# Side-chain changes in a minibinder against HARBI1

The target was the putative nuclease HARBI1 from Sauria.

Target sequence: RRFRLHVWAENFRLGPATFDYLCGRLRAAIQRRDTNMRRAIPAEVRLAMTLWRLGACTEYRAVEQQFGVSRSTVCKILRDVCEAVVAILTPAYVAAPAGPRAAGFPAPPQLAGVLGALHIPIRAPNENAAGYFNRRGWHSLVLQAAVDARGCFWDVDVGCPGRQTDAQVLRASQLYQRVAGVQVPVYLLAGPSYPLLPWLMRPYRAGELTPAQRRFNEYAAAARTVVGVAFGRLRGRWRCLQKRNDTDVSFLPTLIAACSTLHNVCEMHGDVFQPRWMVEEEEEEEEPFEDGEGEEGAAAEIREALALTLRD

Starting binder: MIDYDKYSFEELREAIEELKKRKDKKNQEYAIRFWELGLIASYYADKGTEEGLDVYDLFEEKLLK

The two are predicted to dock like this:
Amino acid sequence: RRFRLHVWAENFRLGPATFDYLCGRLRAAIQRRDTNMRRAIPAEVRLAMTLWRLGACTEYRAVEQQFGVSRSTVCKILRDVCEAVVAILTPAYVAAPAGPRAAGFPAPPQLAGVLGALHIPIRAPNENAAGYFNRRGWHSLVLQAAVDARGCFWDVDVGCPGRQTDAQVLRASQLYQRVAGVQVPVYLLAGPSYPLLPWLMRPYRAGELTPAQRRFNEYAAAARTVVGVAFGRLRGRWRCLQKRNDTDVSFLPTLIAACSTLHNVCEMHGDVFQPRWMVEEEEEEEEPFEDGEGEEGAAAEIREALALTLRD
Amino acid sequence: MIDYDKYSFEELREAIEELKKRKDKKNQEYAIRFWELGLIASYYADKGTEEGLDVYDLFEEKLLK
Repeated sequence: RRFRLHVWAENFRLGPATFDYLCGRLRAAIQRRDTNMRRAIPAEVRLAMTLWRLGACTEYRAVEQQFGVSRSTVCKILRDVCEAVVAILTPAYVAAPAGPRAAGFPAPPQLAGVLGALHIPIRAPNENAAGYFNRRGWHSLVLQAAVDARGCFWDVDVGCPGRQTDAQVLRASQLYQRVAGVQVPVYLLAGPSYPLLPWLMRPYRAGELTPAQRRFNEYAAAARTVVGVAFGRLRGRWRCLQKRNDTDVSFLPTLIAACSTLHNVCEMHGDVFQPRWMVEEEEEEEEPFEDGEGEEGAAAEIREALALTLRD
Repeated sequence: MIDYDKYSFEELREAIEELKKRKDKKNQEYAIRFWELGLIASYYADKGTEEGLDVYDLFEEKLLK
């Protein structure tokens, strides 16, 4: 007997209920009118083509030439639907939590999220290819994201060339600009490649650590798994993010933002993630940020105070 | 909105066979019908019934080859 398990999920990467929800939300932006000469491609079909291209693209690739839809039409539909997702859904689904407990992390206290960066593979651009060549030896765009305890993205910054360090991407980001010069009673956790700031806590460097500092590093490492898992689920559901992307570099940020938004829609709607989709986020581009003064001053005092409040 | 339950399995089989017979496959109406049938067939295959699996197998044999 043949096994056809999860055929819908293999093609569209989300369940029929989520599909119908997306159609309802996006219809006004993606529906087109019939002409006297032909029926317009309906919103449902436009969405299906898009999800297929984002998630399962290899299964239907030959159909374009055989079944009456040109490659240029599929590319335009993909762009139109991704733009609609970002315009309509991103504001609702990728939004900063109302306060620290809305991020869902357990005590102690003011943790608003975990910050991380993911390199999305691209084909070398015709211009400035060297600026996209990252430290692992391939061309990429950077997705920086802040993640809540559910694994949902609440801040995304996409488009920095892959040669940029985590600190450079952070300093160019809207997140950084929003918090510069404003003191808020929350912080983010990040890895060792980030600067230590009054609102951004990275682990203590290796060396002779006090028991409290060692506990902080263990706590931070445990909390940071959420961003690795979120990136793994993002790339696992939306396989276009795993492969070298032939899409024009000017459109890729919109495509990646749409995938991040759809990730959140699926997570918040309880749409099942198939375990076989998971991508392990290994790695470690672990060049620690070179601190001139980050280990003294207000940011360091805040980190030390946080470490002393952790129990056990 | 797609009404996945509006077709009997016999109607789905007939629709798949009729679409296979069309000679003008570079036609937008063909593409619309193909994707609509694919959505419906994929939905029923995932229910795991023998009839749903048979309909998806027919869709694949006639339209994806």

All structures and binding effects described here were computed rather than measured.

## Helix 2 and the start of helix 3

The first variant put alanine in place of the binder's Phe34 and lysine in place of Leu39. Phe34 had rested on target Phe67, and Leu39 among target Trp8, Phe12, Phe19 and Ala48. Engineered into the starting design, which served as the baseline, the pair was predicted to loosen binding greatly. No reliable complex emerged. Burying a charge among aromatic rings was a likely cost, although the two changes were not separated.

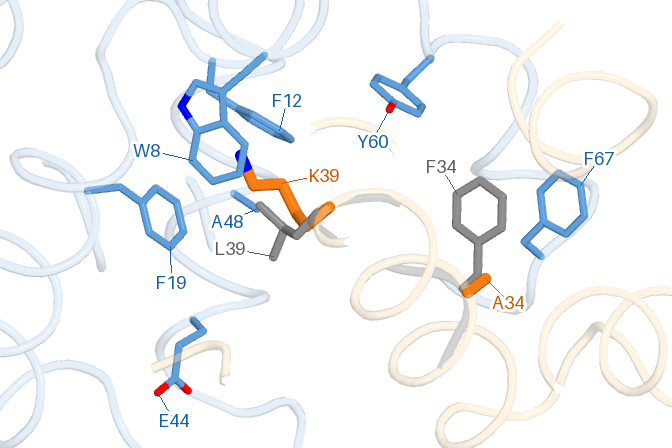
Lysine in place of Leu39 and alanine in place of Phe34, overlaid on the baseline pose, with old side chains gray, new ones orange and target residues, including Trp8, Phe12 and Phe67, blue. Dashes in these pictures mark polar contacts in a single prediction; the text follows the consensus of the predictions, so the two can differ.

Next came asparagine in place of Asp46, which had touched target His6, Val7 and Trp8 and hydrogen-bonded to the backbone of the latter two. Its computed effect was to weaken binding sharply, leaving the binder's position uncertain. The two side chains are similar in shape, so this backbone probably favored a charged carboxylate with two acceptor oxygens.

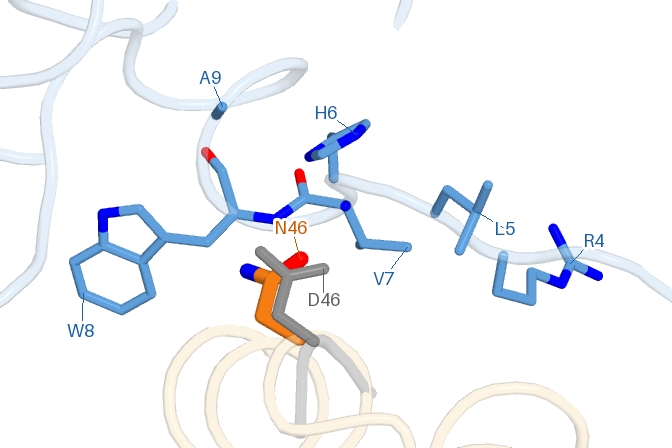
Asparagine in place of Asp46, overlaid on the baseline pose near target His6, Val7 and Trp8.

Threonine in place of Ile32 altered a residue lying against target Arg39, Ile41 and Pro42. This form was predicted to grip less tightly and could not be placed with confidence. Threonine keeps the branched shape but is smaller and polar, which may have suited this patch poorly.

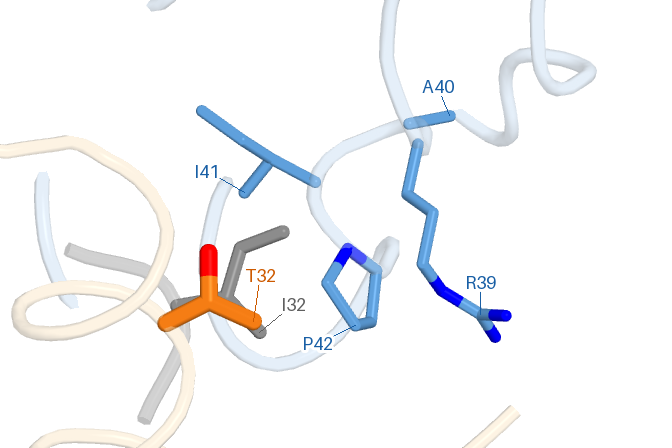
Threonine in place of Ile32, beside target Arg39, Ile41 and Pro42.

Another variant combined tryptophan in place of Ser42 with tryptophan in place of Glu50. Ser42 had touched target Trp8 and hydrogen-bonded to target Asn11, while Glu50, on helix 3, only grazed target Arg1. For this binder, modelled association was strongly disfavored relative to the baseline, with no dependable arrangement. Crowding at position 42 was possible, but either change could have been responsible.

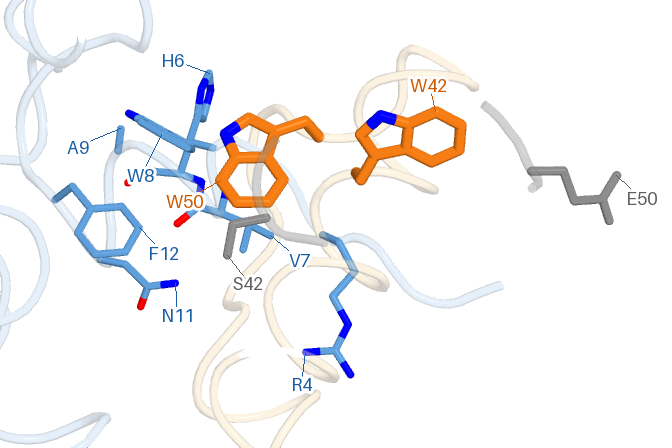
Tryptophans in place of Ser42 and Glu50, overlaid on the baseline pose near target Trp8 and Asn11.

Tryptophan in place of Glu50, the residue grazing target Arg1, was then examined alone. Predicted binding was greatly diminished, and the complex again remained uncertain. This change could therefore account for the preceding result, leaving the effect of Trp42 unknown. The faint original contact did not explain so large a loss.

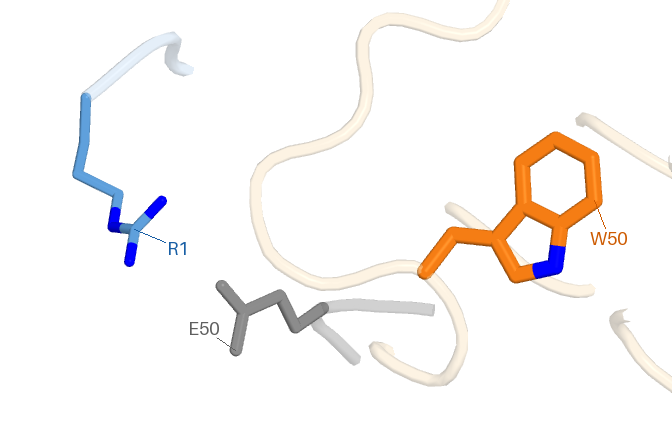
Tryptophan in place of Glu50, overlaid on the baseline pose near target Arg1.

## The N-terminal loop and the nonpolar face of helix 2

Phenylalanine in place of Ile2 was paired with isoleucine in place of Ala31. Ile2, in the binder's opening loop, had touched target Glu44, and Ala31 had scarcely reached target Phe67, Gly68 and Val69. The pair helped predicted binding and became the new baseline. Phe2 kept the Glu44 contact, and Ile31 settled against Gly68 and Val69. Binder Tyr4 gained packing and a hydrogen bond with target Asp20, while binder Met1 lost its backbone hydrogen bond to target Glu44. Fuller packing plausibly helped, though neither change could be credited alone.

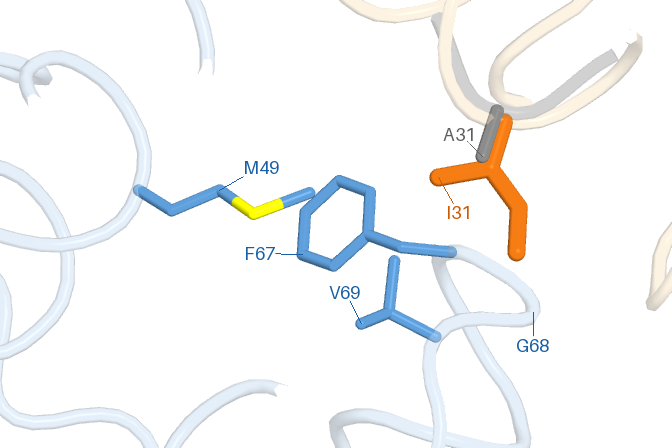
Isoleucine in place of Ala31, near target Phe67, Gly68 and Val69.

The next variant carried tyrosine in place of Phe34, which had touched target Phe67, and valine in place of Leu39, which had occupied the target's Trp8, Phe12, Phe19 and Ala48 pocket. Built into the baseline, these changes loosened modelled binding greatly and gave no trustworthy complex. Valine may have been too short for the pocket, but the added hydroxyl at position 34 could also have contributed.

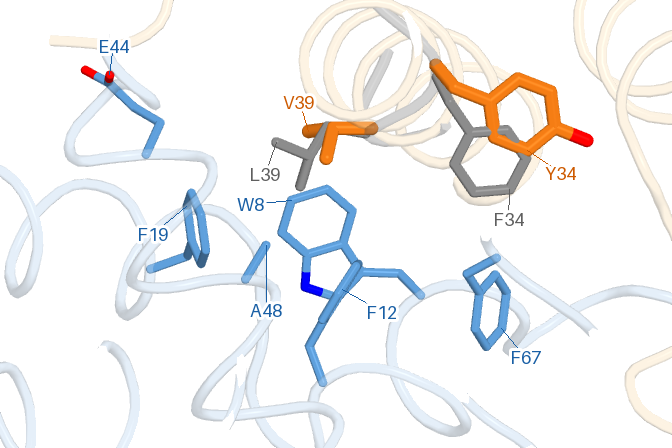
Valine in place of Leu39 and tyrosine in place of Phe34, overlaid on the baseline pose near target Trp8, Phe19 and Phe67.

Phenylalanine in place of Tyr4 removed the hydroxyl from a residue that lay against target Trp8 and Asp20 and hydrogen-bonded to the latter. The predicted effect was much weaker binding, without a well-defined placement. Since the ring was retained, the hydrogen bond was probably important.

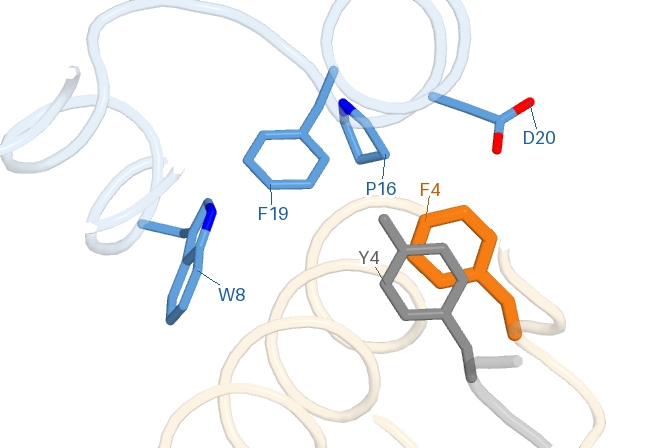
Phenylalanine in place of Tyr4, near target Trp8 and Asp20.

## The target loop from Arg38 to Pro42

Leucine in place of Ile32 moved the branch point of the side chain touching target Arg39, Ile41 and Pro42. This form was expected to grip far less tightly, and its contacts could not be established. Because the two residues are equally large and similarly hydrophobic, the site appeared sensitive to shape.

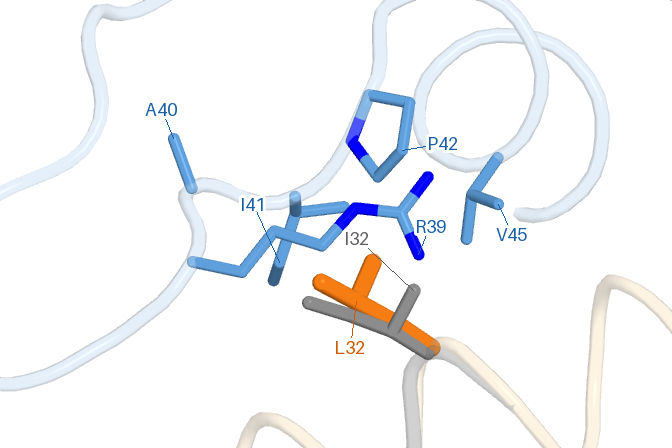
Leucine in place of Ile32, overlaid on the baseline pose near target Arg39, Ile41 and Pro42.

Tyrosine in place of Ile32 presented a ring to the same three target residues. Computed association was strongly disfavored relative to the baseline, and no convincing complex formed. The ring was probably too bulky for a site suited to a compact, nonpolar side chain.

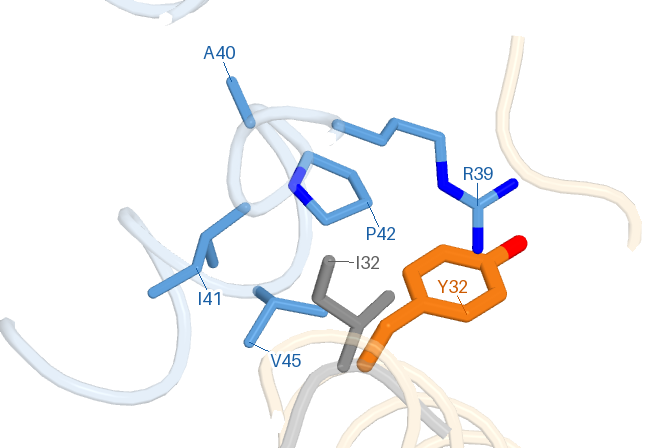
Tyrosine in place of Ile32, beside target Ile41, Pro42 and Val45.

Tryptophan in place of Gln28 was examined together with aspartate in place of Ile32. Next to the patch covered by Ile32, Gln28 had touched target Arg38 and Ile41 and hydrogen-bonded to Arg38 and the target's Arg39 backbone. Predicted binding was greatly diminished, with the geometry unresolved. Lost hydrogen bonds, a charge in a nonpolar site, or both could have been the cause.

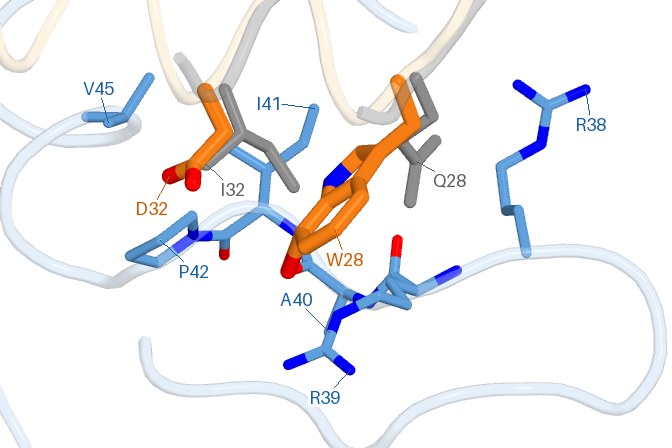
Tryptophan in place of Gln28 and aspartate in place of Ile32, near target Arg38, Arg39 and Ile41.

## The aromatic core and its charged margins

Phenylalanine in place of Leu39 enlarged the residue held among target Trp8, Phe12, Phe19 and Ala48. It hurt predicted binding badly, and the binder found no clear position. This isolated change suggested that hydrophobicity alone was insufficient. A close fit to leucine would also agree with the lysine and valine variants.

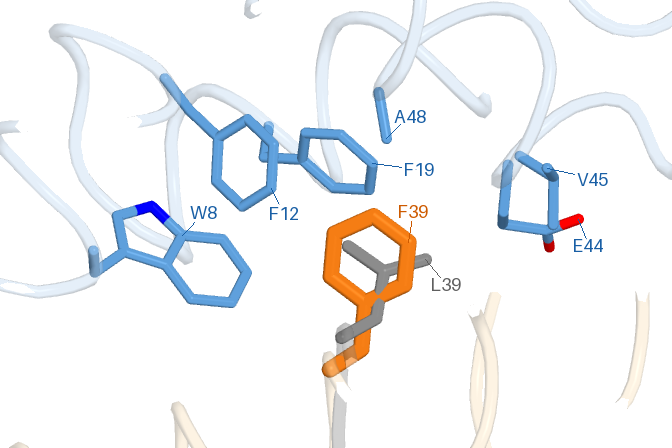
Phenylalanine in place of Leu39, among target Trp8, Phe12, Phe19 and Ala48.

Glutamine in place of Glu36 neutralized a side chain that had formed a salt bridge with target Arg39. Introduced into the baseline, it loosened computed binding greatly. Gln36 hydrogen-bonded to target Glu44 instead, and binder Gln28 lost its hydrogen bond to target Arg38. The new neutral bond apparently could not replace the ion pair.

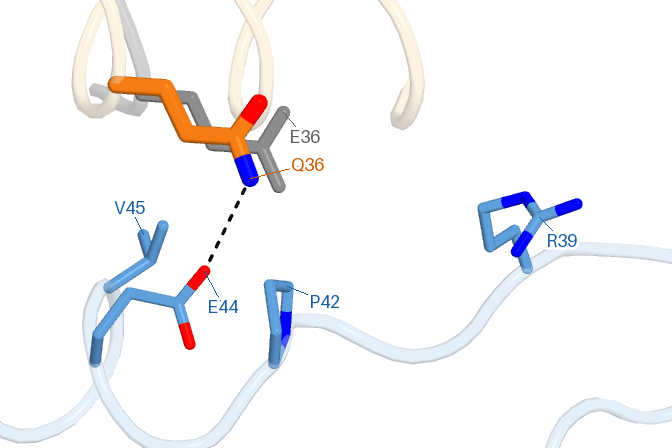
Glutamine in place of Glu36, near target Arg39 and Glu44.

Alanine in place of Ser42 trimmed a residue that still touched target Trp8 but, in this baseline, no longer hydrogen-bonded to target Asn11. Its predicted effect was to strengthen binding, and it was carried forward. Ala42 kept the Trp8 contact. Alanine favors helices, and removing the hydroxyl may have lowered the cost of excluding water beside the ring.

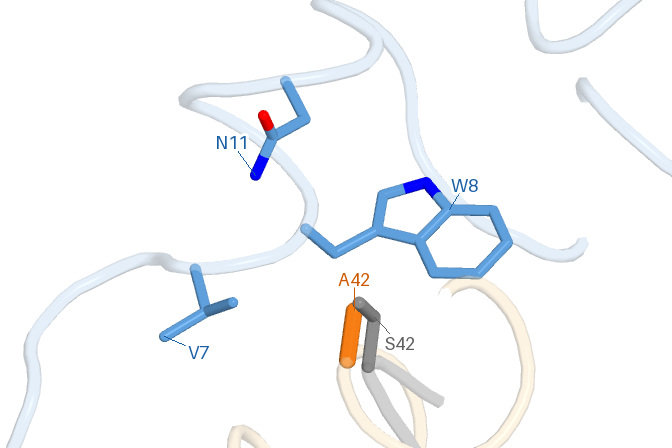
Alanine in place of Ser42, near target Val7, Trp8 and Asn11.

Phenylalanine in place of Trp35 shrank the ring lying against target Val45, Ala48, Met49, Trp52 and Phe67. This form was modelled to grip far less tightly. Phe35 nevertheless reached the same residues. Binder Asp54 and Asp57 switched their salt bridges from target Arg1 to Arg2, and binder Leu64 lost contact with target Phe67. The local contacts did not explain the loss, though a smaller ring may have filled the space less completely.

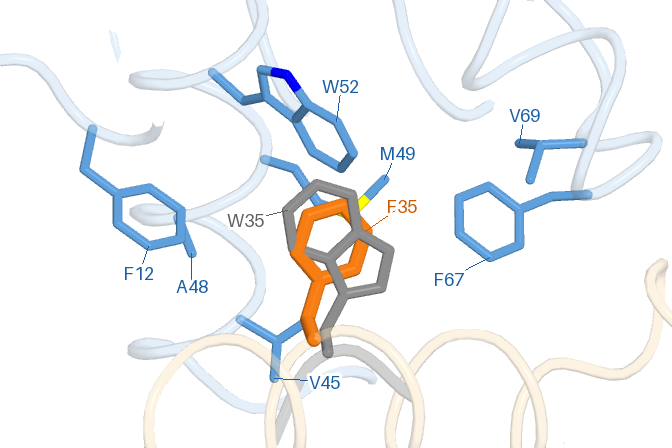
Phenylalanine in place of Trp35, among target Val45, Ala48, Met49, Trp52 and Phe67.

Valine in place of Glu60 removed a helix 3 carboxylate paired with target Arg4. Predicted association was about on par with the baseline, and the change was not kept. Val60 made no lasting target contact. Binder Glu50, Asp54 and Asp57 gained salt bridges to target Arg2, the latter two leaving Arg1, and binder Leu64 lost its contact with target Phe67. The rearranged charges may have compensated for the missing pair.

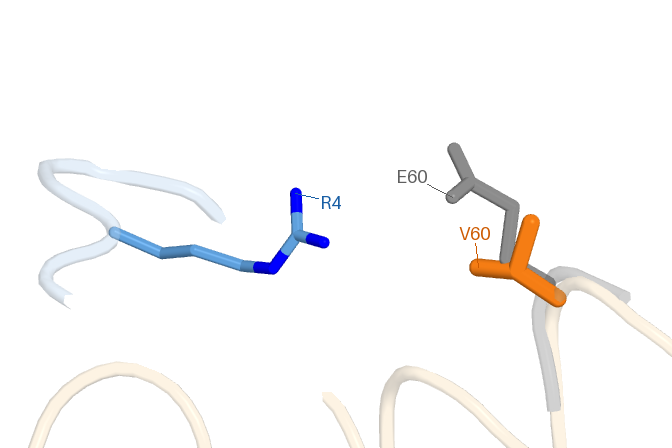
Valine in place of Glu60, near target Arg4.

Phenylalanine in place of Gly38 was examined at a helix 2 position that had lacked any persistent target contact. Predicted binding was enhanced, and the change was kept. Phe38 lay against target Asn11 and Phe12, and binder Trp35 also gained contact with Phe12, while binder Asp57 lost its salt bridge to target Arg1. The ring probably filled vacant space, and replacing glycine may have steadied the helix.

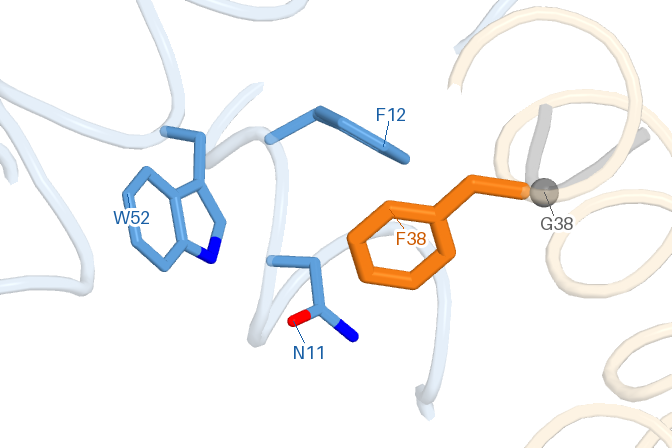
Phenylalanine in place of Gly38, near target Asn11, Phe12 and Trp52.

## The whole interface

The best design carried Phe2, Ile31, Phe38 and Ala42. It was predicted to bind far better than the starting design, through a confidently modelled interface.

Final binder: MFDYDKYSFEELREAIEELKKRKDKKNQEYIIRFWELFLIAAYYADKGTEEGLDVYDLFEEKLLK

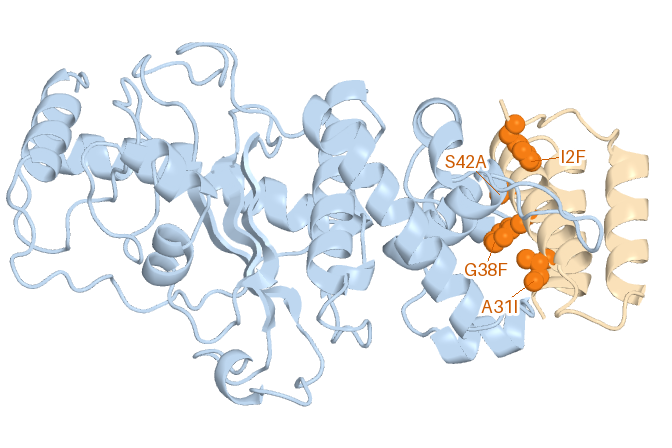
The final complex, with the target pale blue, the binder pale orange and the side chains that differ from the start as orange spheres.

The predictions favored a closely fitted nonpolar face on binder helix 2: isoleucine at 32, tryptophan at 35 and leucine at 39, supported by an aromatic ring at 38 and a small alanine at 42. Phe2 and Ile31 were favored as a pair. Around this core, they favored carboxylates at binder position 36, for target Arg39, and at 46, for the target backbone from His6 to Trp8, along with a tyrosine hydroxyl at 4 for target Asp20. Acidic residues on helix 3 met the target's N-terminal arginines, although binder Glu60 appeared dispensable.

The predictions argued against neutralizing binder positions 36 or 46, removing the hydroxyl at 4, shrinking the ring at 35, reshaping the side chains at 32 or 39, or placing tryptophan at 50.